Scientist: We start with an antibody Fv against a MarR family winged helix-turn-helix transcriptional regulator.

The target is: MTDQTPAPLGALALQLLRLFESELFTAMQQAGYPDLRLRHSSVLTAIDPAGTRLTVLAARAGMTPQSMGELVDDLESSGYLTRVNDPTDRRARLIIFTDRGQVAMRACREIAVAIDRRYATLVGPHEYDAARTTLIALRDKLTAEPAE

The starting design is: VH: EVQLQESGPSLVKPSQTLSLTCSVTGDSSRIYLYSWIRKFPGNKLEYMGYIIFEELTYYHPSLKSRISITRDTSKNQYYLQLNSVTTEDTATYYCASGAPTVWGAGTTVTVSS VL: DIVLTQSPATLSVTPGDSVSLSCRASQSVSSYLHWYQQKSHESPRLLIKYASTRESGIPSRFSGSGSGTDFTLSINSVETEDFGMYFCQQWFSKPRTFGGGTKLEIK

Structure prediction before any mutation:
């Protein structure tokens, strides 16, 4: 029937994401952060520097408040997140990074950048930059709001 | 499995630079962090520092002004350089990988005139 | 720096005894504590990772417990091959630090 068909963009993106995340979280484990797993990424990327309410986190991550609450509880028990009173509404709580959480996120960014540079070396920096630029342009066009 | 082996001089004079090599053999495809650890006479261990991939280093603050850890992936080796050694740097030096999970056999370095 | 205090410094036992070695941290290290064994003229060997998870190939007589600041390595029915030094190591914060060790020796 078929012998070889180019993988569609979605399949390639998923494969590359899995490879990237495997390296990132393995390196993070070796660097001292084994409790940070892929399942936590949507929570960790959605938290504002000043703190974020649980319902806002859930909405940003496209998750139910119950599911988001479970992820936040897991990260709190591991020492990366904590809850503080909202200074503008004492009945509300904000989710913030602990000092350890802030240090972990800085390490995660540094490791991610190092992985990215390694990938550029594997295929050629020029070719890698061209591919990145194309993917950025595609994402921007697909997420742009209609002019009308 | 990964295996680690230290090599370098066993005797170094004060004020000189100690240079050690760690050779990595076996399956290192999932090992991204490599470290140096030393054991002083009296069995005290010190975590000297690490390198992740080829560029992200961490050094113990007491050593930061005189330590360097580098890696050559083409040779599957990584290196310790410790400048301006004194007799207090006399120790058994280990290379290690992971958190650390695997240790080398260790190499004893004496700093003496 | 997080200081790890191991006690006792030396523990003398007869083969067949069961023993517990203590490691106490100056502040919480959560479960980010490893136990290593180092016999004479050998490199350190990882016994227990993450406070309580036995490394592959380590005999079941070794077990770890604790979290936060108080940790215990237990050896059930000590064998003659178990004599040597035992170290705890934390990797919760930098610098990563080791305890001073407990020497397990024959009585």
């Amino acid at each position: 029937m078929t012998d070889q068909t180019p993988a569609p963009l979605g399949a390639l993106a998923l494969q590359l994401l899995r490879l990237f995340e495997s390296e990132l979280f393995t390196a993070m484990q070796q660097a001292g952060y084994p409790d940070l797993r892929l399942r936590h990424s949507s929570v960790l990327t959605a938290i504002d520097p000043a703190g974020t309410r649980l319902t806002v986190l859930a909405a940003r991550a496209g998750m139910t408040p119950q599911s988001m609450g479970e992820l936040v509880d897991d990260l709190e028990s591991s020492g990366y997140l904590t809850r503080v009173n909202d200074p503008t509404d004492r009945r509300a709580r904000l989710i913030i990074f602990t000092d350890r959480g802030q240090v972990a996120m800085r390490a995660c960014r540094e490791i991610a950048v190092a992985i990215d540079r390694r990938y550029a070396t594997l295929v050629g920096p020029h070719e890698y930059d061209a591919a990145r630029t194309t993917l950025i342009a595609l994402r921007d066009k697909l997420t742009a709001e209609p002019a009308e | 499995e990964v295996q680690l082996q230290e090599s370098g001089p066993s005797l170094v004079k004060p004020s000189q630079t100690l240079s050690l090599t760690c050779s990595v053999t076996g399956d290192s495809s999932r090992i991204y962090l490599y470290s140096w650890i030393r054991k002083f006479p009296g069995n005290k261990l010190e975590y000297m520092g690490y390198i992740i991939f080829e560029e992200l280093t961490y050094y113990h603050p007491s050593l930061k002004s005189r330590i360097s850890i580098t890696r050559d992936t083409s040779k599957n080796q990584y290196y310790l350089q410790l400048n301006s050694v004194t007799t207090e740097d006399t120790a058994t030096y280990y290379c290690a990988s992971g958190a650390p999970t695997v240790w080398g056999a260790g190499t004893t370095v004496t700093v003496s005139s | 720096d997080i200081v790890l205090t191991q006690s006792p410094a030396t523990l003398s036992v007869t083969p067949g005894d069961s023993v517990s070695l203590s490691c106490r941290a100056s502040q919480s290290v959560s479960s980010y504590l490893h136990w290593y064994q180092q016999k004479s003229h050998e490199s350190p060997r990882l016994l227990i990772k993450y406070a309580s998870t036995r490394e592959s190939g380590i005999p079941s007589r070794f077990s770890g417990s604790g979290s936060g600041t108080d940790f215990t390595l237990s050896i059930n029915s000590v064998e003659t091959e178990d004599f040597g030094m035992y170290f705890c190591q934390q990797w919760f914060s930098k610098p990563r630090t080791f305890g001073g060790g407990t020497k397990l020796e024959i009585k």

How does it sit?

Colleague: All structures and binding changes here are computed, and none is confirmed by measurement. HC and LC mark the antibody's heavy and light chains, each numbered sequentially.

HC R30, Y32 and L33 lie along the target helix spanning S22 to A31, each hydrogen bonding through its backbone to target Q30. HC I52, F53, E55 and L56 cover another target helix, from E110 to R118. LC Y32, Y50 and W91 gather around the target's P34 loop, LC F92 meets target R100, and LC R96 reaches the end of the first helix.

Scientist: The first step makes HC R30N and HC E55Y. Is that variant worse at binding than the start?

Colleague: No, they're predicted to be comparable. The shorter HC N30 loses hydrogen bonds to target S22 and T26. HC Y55 trades the salt bridge with target R117 for packing against it and a hydrogen bond to T121. Losses and gains may cancel. The start remains the current lead.

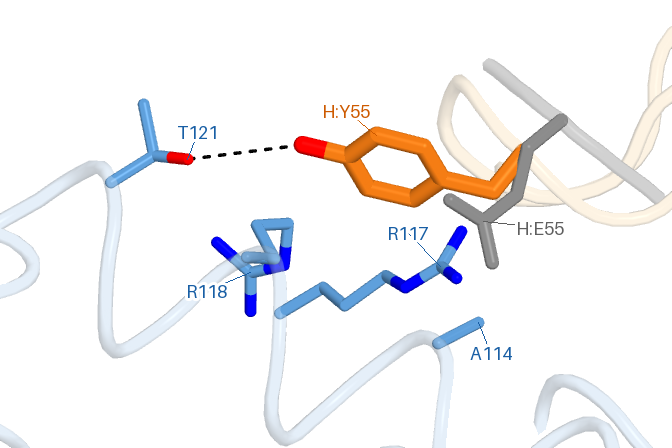
HC E55Y near target A114, R117, R118 and T121, with the old side chain gray, the new one orange and target residues blue. Here and below, any dashes link polar atoms that lie close in one sampled model; only those that persist from model to model count as bonds in the text.

Scientist: True or false: HC F53L with LC R96W strengthens binding.

Colleague: True, predicted binding improves. HC L53 keeps target I115 and picks up A114, leaving A27 and R118. LC R96 hydrogen bonds to the backbone of target Q30 and A31, whereas tryptophan rests against A31 and G32. Such small residues plausibly let a broad ring lie close, though neither mutation is isolated. Both enter the current lead.

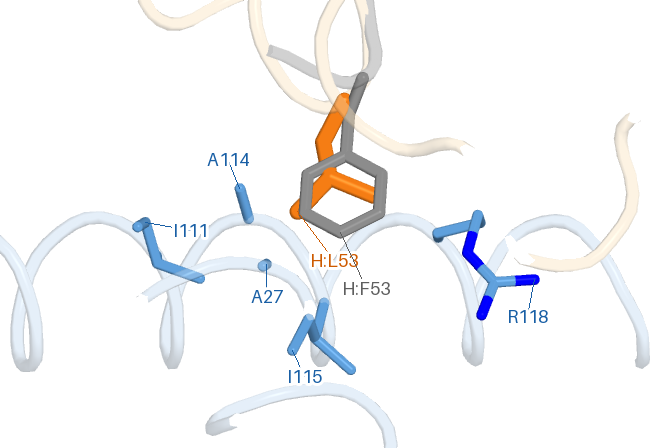
HC F53L with target A27, I111, A114, I115 and R118.

Scientist: Does HC Y32Q with LC Y50R favour binding or disfavour it?

Colleague: It strongly disfavours it in the prediction. The HC Y32 ring spans target E23, T26, A27 and Q30. Glutamine keeps the backbone bond to Q30, but its side chain engages only A27, and HC R30 loses its bonds to target S22 and T26. LC R50 still contacts target P34, so I suspect the missing HC ring. Neither mutation is kept.

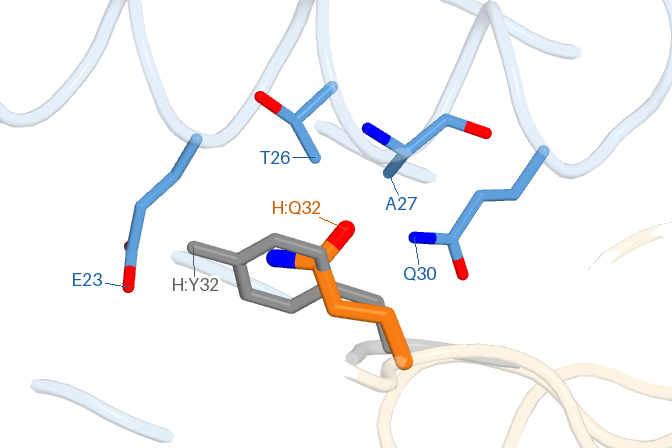
HC Y32Q with target E23, T26, A27 and Q30.

Scientist: Weaker or stronger: the binder with LC F92Y and LC W96I?

Colleague: Weaker, as modelled, so both are dropped. LC Y92 meets target R100 just as phenylalanine does. LC I96 loses tryptophan's hold on target A31 and G32, while LC W91 gains target A31 and loses P34. Isoleucine may be too short to fill the space.

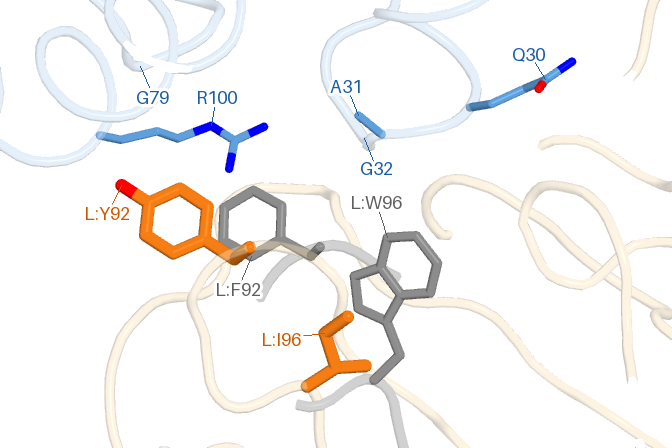
LC F92Y and W96I with target Q30, A31, G32, G79 and R100.

Scientist: What's the effect of LC W91L with LC K94L?

Colleague: Neutral, by prediction. LC W91 lies against target G32 and P34, whereas leucine only grazes G32. LC L94 gives up lysine's faint contact with target A31 and Y33. Neither original side chain seems essential here, but the current lead stays.

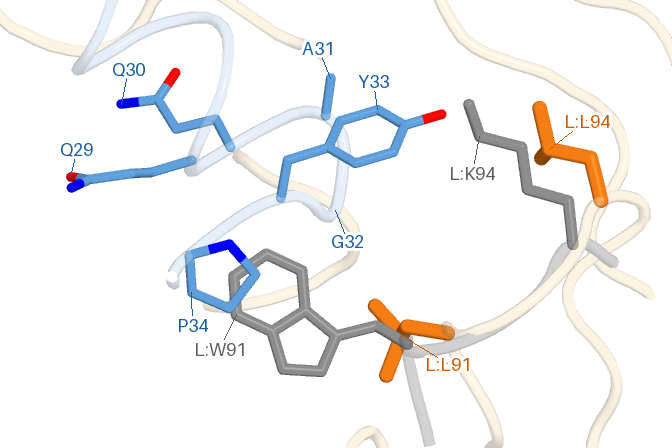
LC W91L and K94L with target Q29 through P34.

Scientist: Is the variant with HC Y32W and HC G98R worse than the current lead?

Colleague: Yes, it's predicted to bind far worse, and is set aside. HC W32 keeps tyrosine's contacts and adds target R118. HC R98, in the third heavy-chain binding loop, presses on target Q30, which glycine hardly reaches. These contacts don't explain the drop, though extra bulk or a poorly accommodated charge could be costly.

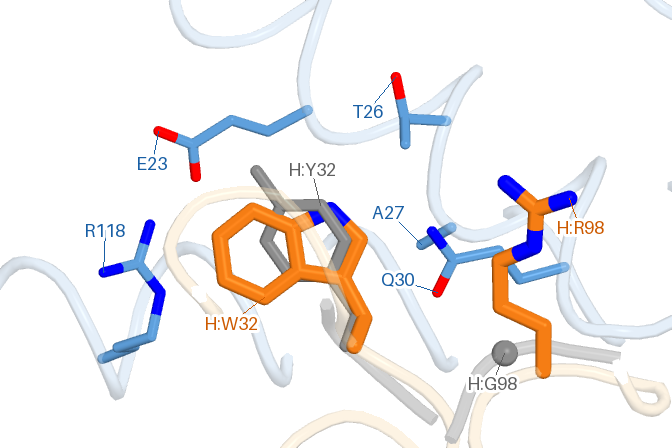
HC Y32W and G98R with target E23, T26, A27, Q30 and R118.

Scientist: True or false: HC E55I with LC Y50N strengthens binding.

Colleague: False; computed binding is essentially unchanged, and the current lead stands. HC I55 loses the salt bridge to target R117 and most contact with A114, while LC N50 only brushes target P34. New packing, of HC I52 on target A27 and HC L53 on target I111, may compensate.

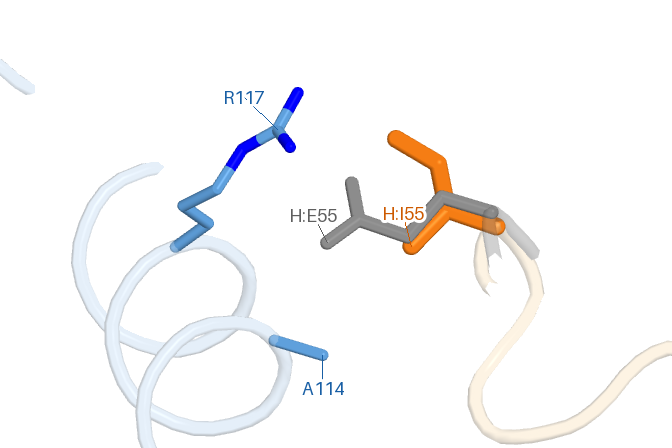
HC E55I with target A114 and R117.

Scientist: Does HC Y50E with HC L56I favour binding or disfavour it?

Colleague: Neither, the prediction suggests. HC E50 loses tyrosine's marginal contact with target A31, and HC I56 keeps target E110 and I111 but not A114. Elsewhere, HC Y32 gains a hydrogen bond to target E23, while HC L33 and LC W96 lose target A31. It looks like an even trade, and neither mutation is retained.

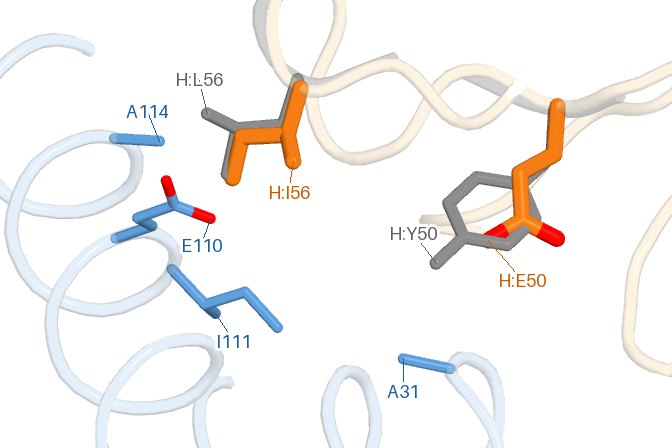
HC L56I and Y50E with target A31, E110, I111 and A114.

Scientist: Weaker or stronger with HC I52K and LC Y32N?

Colleague: Predicted to be far weaker, so the current lead stays. The variant has no reliable modelled placement, leaving its contacts unknown. Lysine puts a charge where HC I52 meets the target's nonpolar I111. Asparagine removes the LC tyrosine that lies against target P34, D35 and R100 and hydrogen bonds to D35. Either could be responsible.

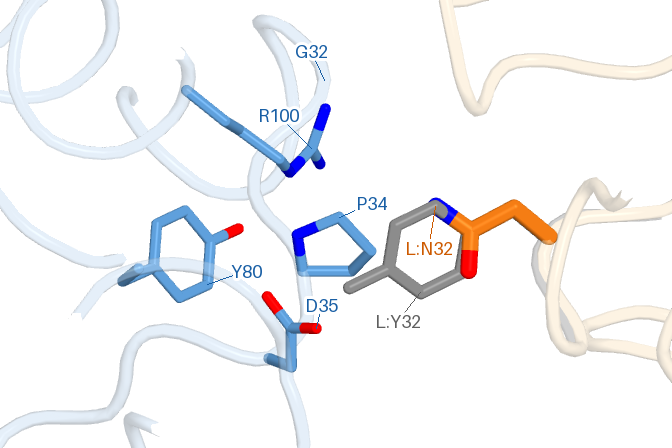
LC Y32N, with the variant laid onto the earlier design's pose, beside target G32, P34, D35, Y80 and R100.

Scientist: What's the effect of HC A99I with LC W91L?

Colleague: Neutral, as computed. HC A99 sits against target Q30, yet the larger isoleucine only skims Q29 and Q30. LC L91 again loses target P34 and scarcely reaches G32. That packing appears dispensable, and the current lead is unchanged.

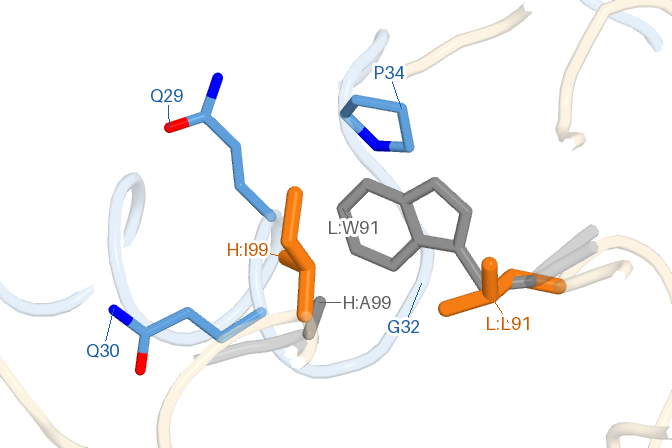
LC W91L and HC A99I with target Q29, Q30, G32 and P34.

Scientist: Is the variant with LC S30I and LC S31K worse at binding?

Colleague: No, it's predicted to be better. Neither serine, in the first light-chain loop, holds the target steadily. Now LC K31 forms a salt bridge with target D35, and LC I30 brushes target S77, S78 and G79. Hydrogen bonds also appear from LC Y32 to the target's S78 backbone and from LC K94 to target Y33. The charge pairing is a plausible cause, though this step doesn't isolate it. Both mutations join the current lead.

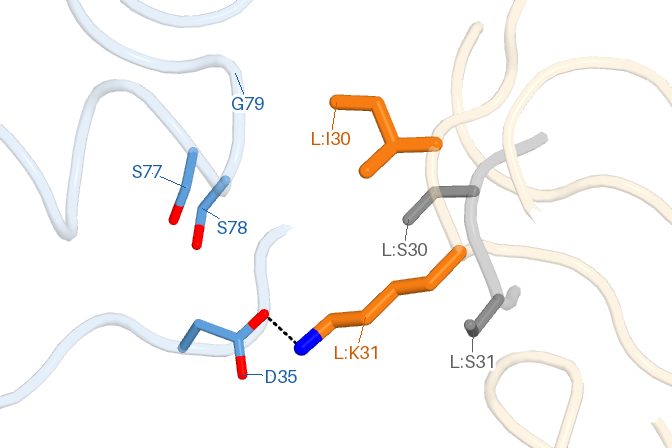
LC S30I and S31K with target D35, S77, S78 and G79.

Scientist: True or false: HC L33H with HC E55I strengthens binding.

Colleague: False; modelled binding gets weaker, and neither is kept. HC H33 retains leucine's backbone bond and packing with target Q30. HC I55 contacts target A114 and R117 without the salt bridge. Since HC E55I is tolerated in an earlier pairing, the more polar histidine may be the poorer fit, but its contacts don't show why.

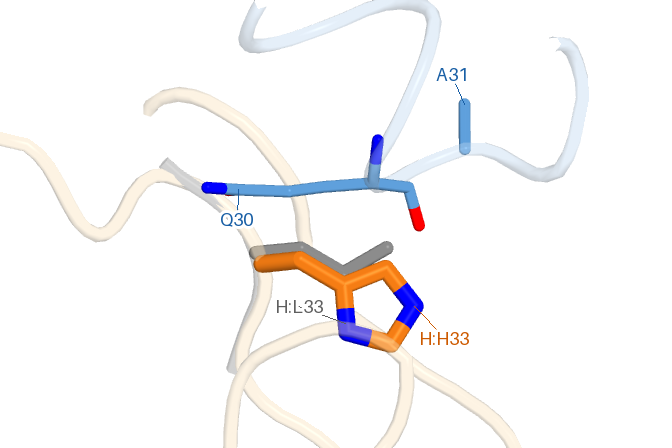
HC L33H with target Q30 and A31.

Scientist: Does HC Y34W with LC W91L favour binding or disfavour it?

Colleague: It favours it in the prediction, and both are carried forward. Neither ring at HC 34 makes lasting target contact, and LC L91 trades packing on target G32 and P34 for glancing contact with G32 and R100. Nearby, HC I52 gains packing on target I111, and LC Y32 on target D35. As LC W91L is neutral in its other pairings, HC W34 may help indirectly by settling the loops.

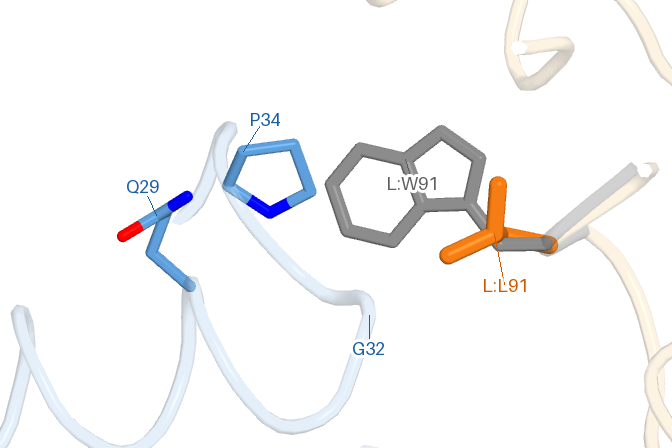
LC W91L with target Q29, G32 and P34.

Scientist: Weaker or stronger: the binder with HC L53R and LC F92Y?

Colleague: Weaker, by prediction, so both are discarded. HC R53 leaves leucine's nonpolar patch, target A114 and I115. It forms a salt bridge with target E23 but lies against the positive R118, so repulsion and lost packing may outweigh the gain. LC Y92 keeps its contacts with target R100, though both variants carrying it fare worse.

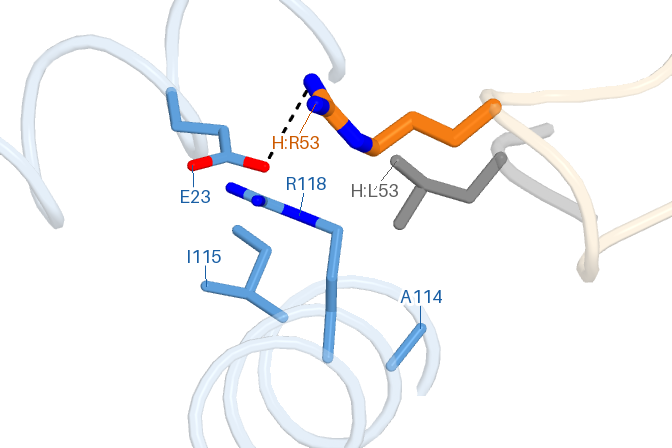
HC L53R with target E23, A114, I115 and R118.

Scientist: What do HC L53F and LC I30V do to binding?

Colleague: Neutral is the prediction, so the current lead holds. HC F53 keeps target A114 and I115 and adds I111 and R118. LC V30 still grazes target S77 and S78, but not G79. Either nonpolar residue seems to suit HC 53, which hints that LC R96W matters more in the second step.

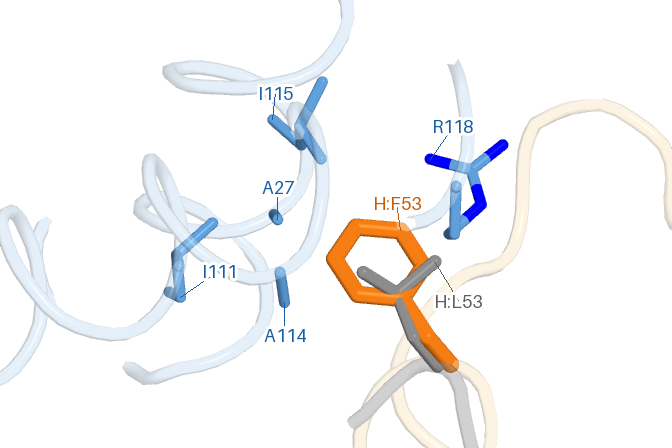
HC L53F with target A27, I111, A114, I115 and R118.

Scientist: Is the variant with HC Y32A and LC F92I worse than the current lead?

Colleague: Yes, predicted binding is far worse, and neither is kept. HC A32 retains target T26, A27 and the backbone bond to Q30, but loses E23. HC R30 again loses its bonds to target S22 and T26. LC I92 preserves the contacts with target R100, so the missing tyrosine is the likelier cause.

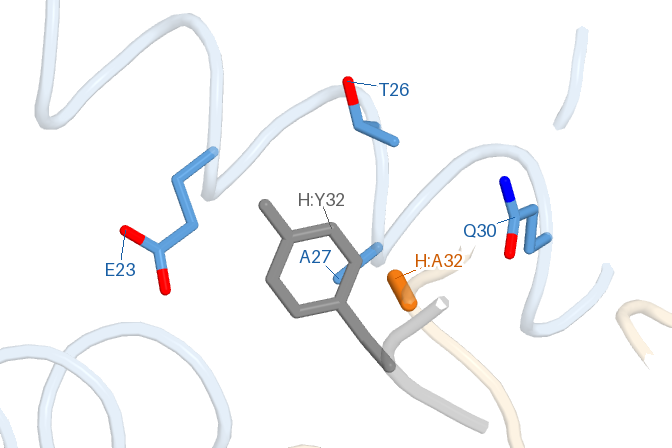
HC Y32A with target E23, T26, A27 and Q30.

Scientist: Which design comes out best overall?

Colleague: The one carrying HC Y34W and F53L with LC S30I, S31K, W91L and R96W. It is predicted to bind far better than the start, with a confidently modelled interface.

Its sequence is: VH: EVQLQESGPSLVKPSQTLSLTCSVTGDSSRIYLWSWIRKFPGNKLEYMGYIILEELTYYHPSLKSRISITRDTSKNQYYLQLNSVTTEDTATYYCASGAPTVWGAGTTVTVSS VL: DIVLTQSPATLSVTPGDSVSLSCRASQSVIKYLHWYQQKSHESPRLLIKYASTRESGIPSRFSGSGSGTDFTLSINSVETEDFGMYFCQQLFSKPWTFGGGTKLEIK

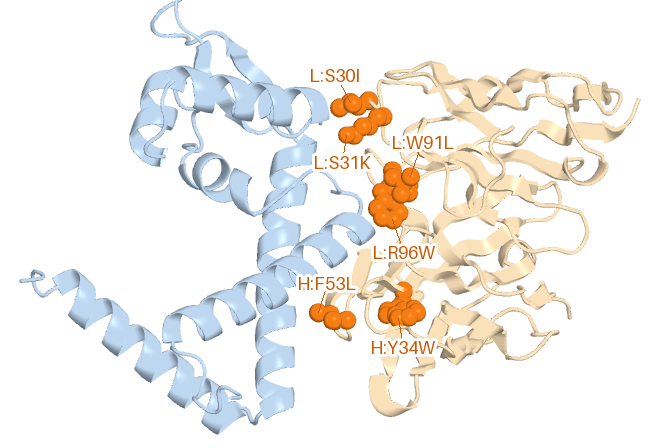
The final complex, with the target pale blue, the binder pale orange and side chains that differ from the start as orange spheres.

Scientist: So what does this target want from a binder?

Colleague: The mutations come in pairs, so individual preferences are inferred. On the target's Q30 helix, the predictions favour tyrosine at HC 32, flanked by the hydrogen-bonding HC R30 and the nonpolar HC L33. They also favour tryptophan at LC 96 over target A31 and G32.

The target patch of I111, A114 and I115 suits nonpolar side chains at HC 52, 53 and 56. Around target D35, the predictions favour a positive charge at LC 31 beside tyrosine at LC 32, with LC F92 against target R100. Tryptophan at HC 34 may give indirect support, while HC 55 and LC 91 seem more permissive.

They argue against replacing HC Y32, since variants with glutamine, tryptophan or alanine there all fare far worse. Also be wary of positive charge at HC 52, 53 or 98, histidine at HC 33, tyrosine at LC 92, and smaller side chains at LC 32 or 96. Extra contacts alone don't guarantee better predicted binding.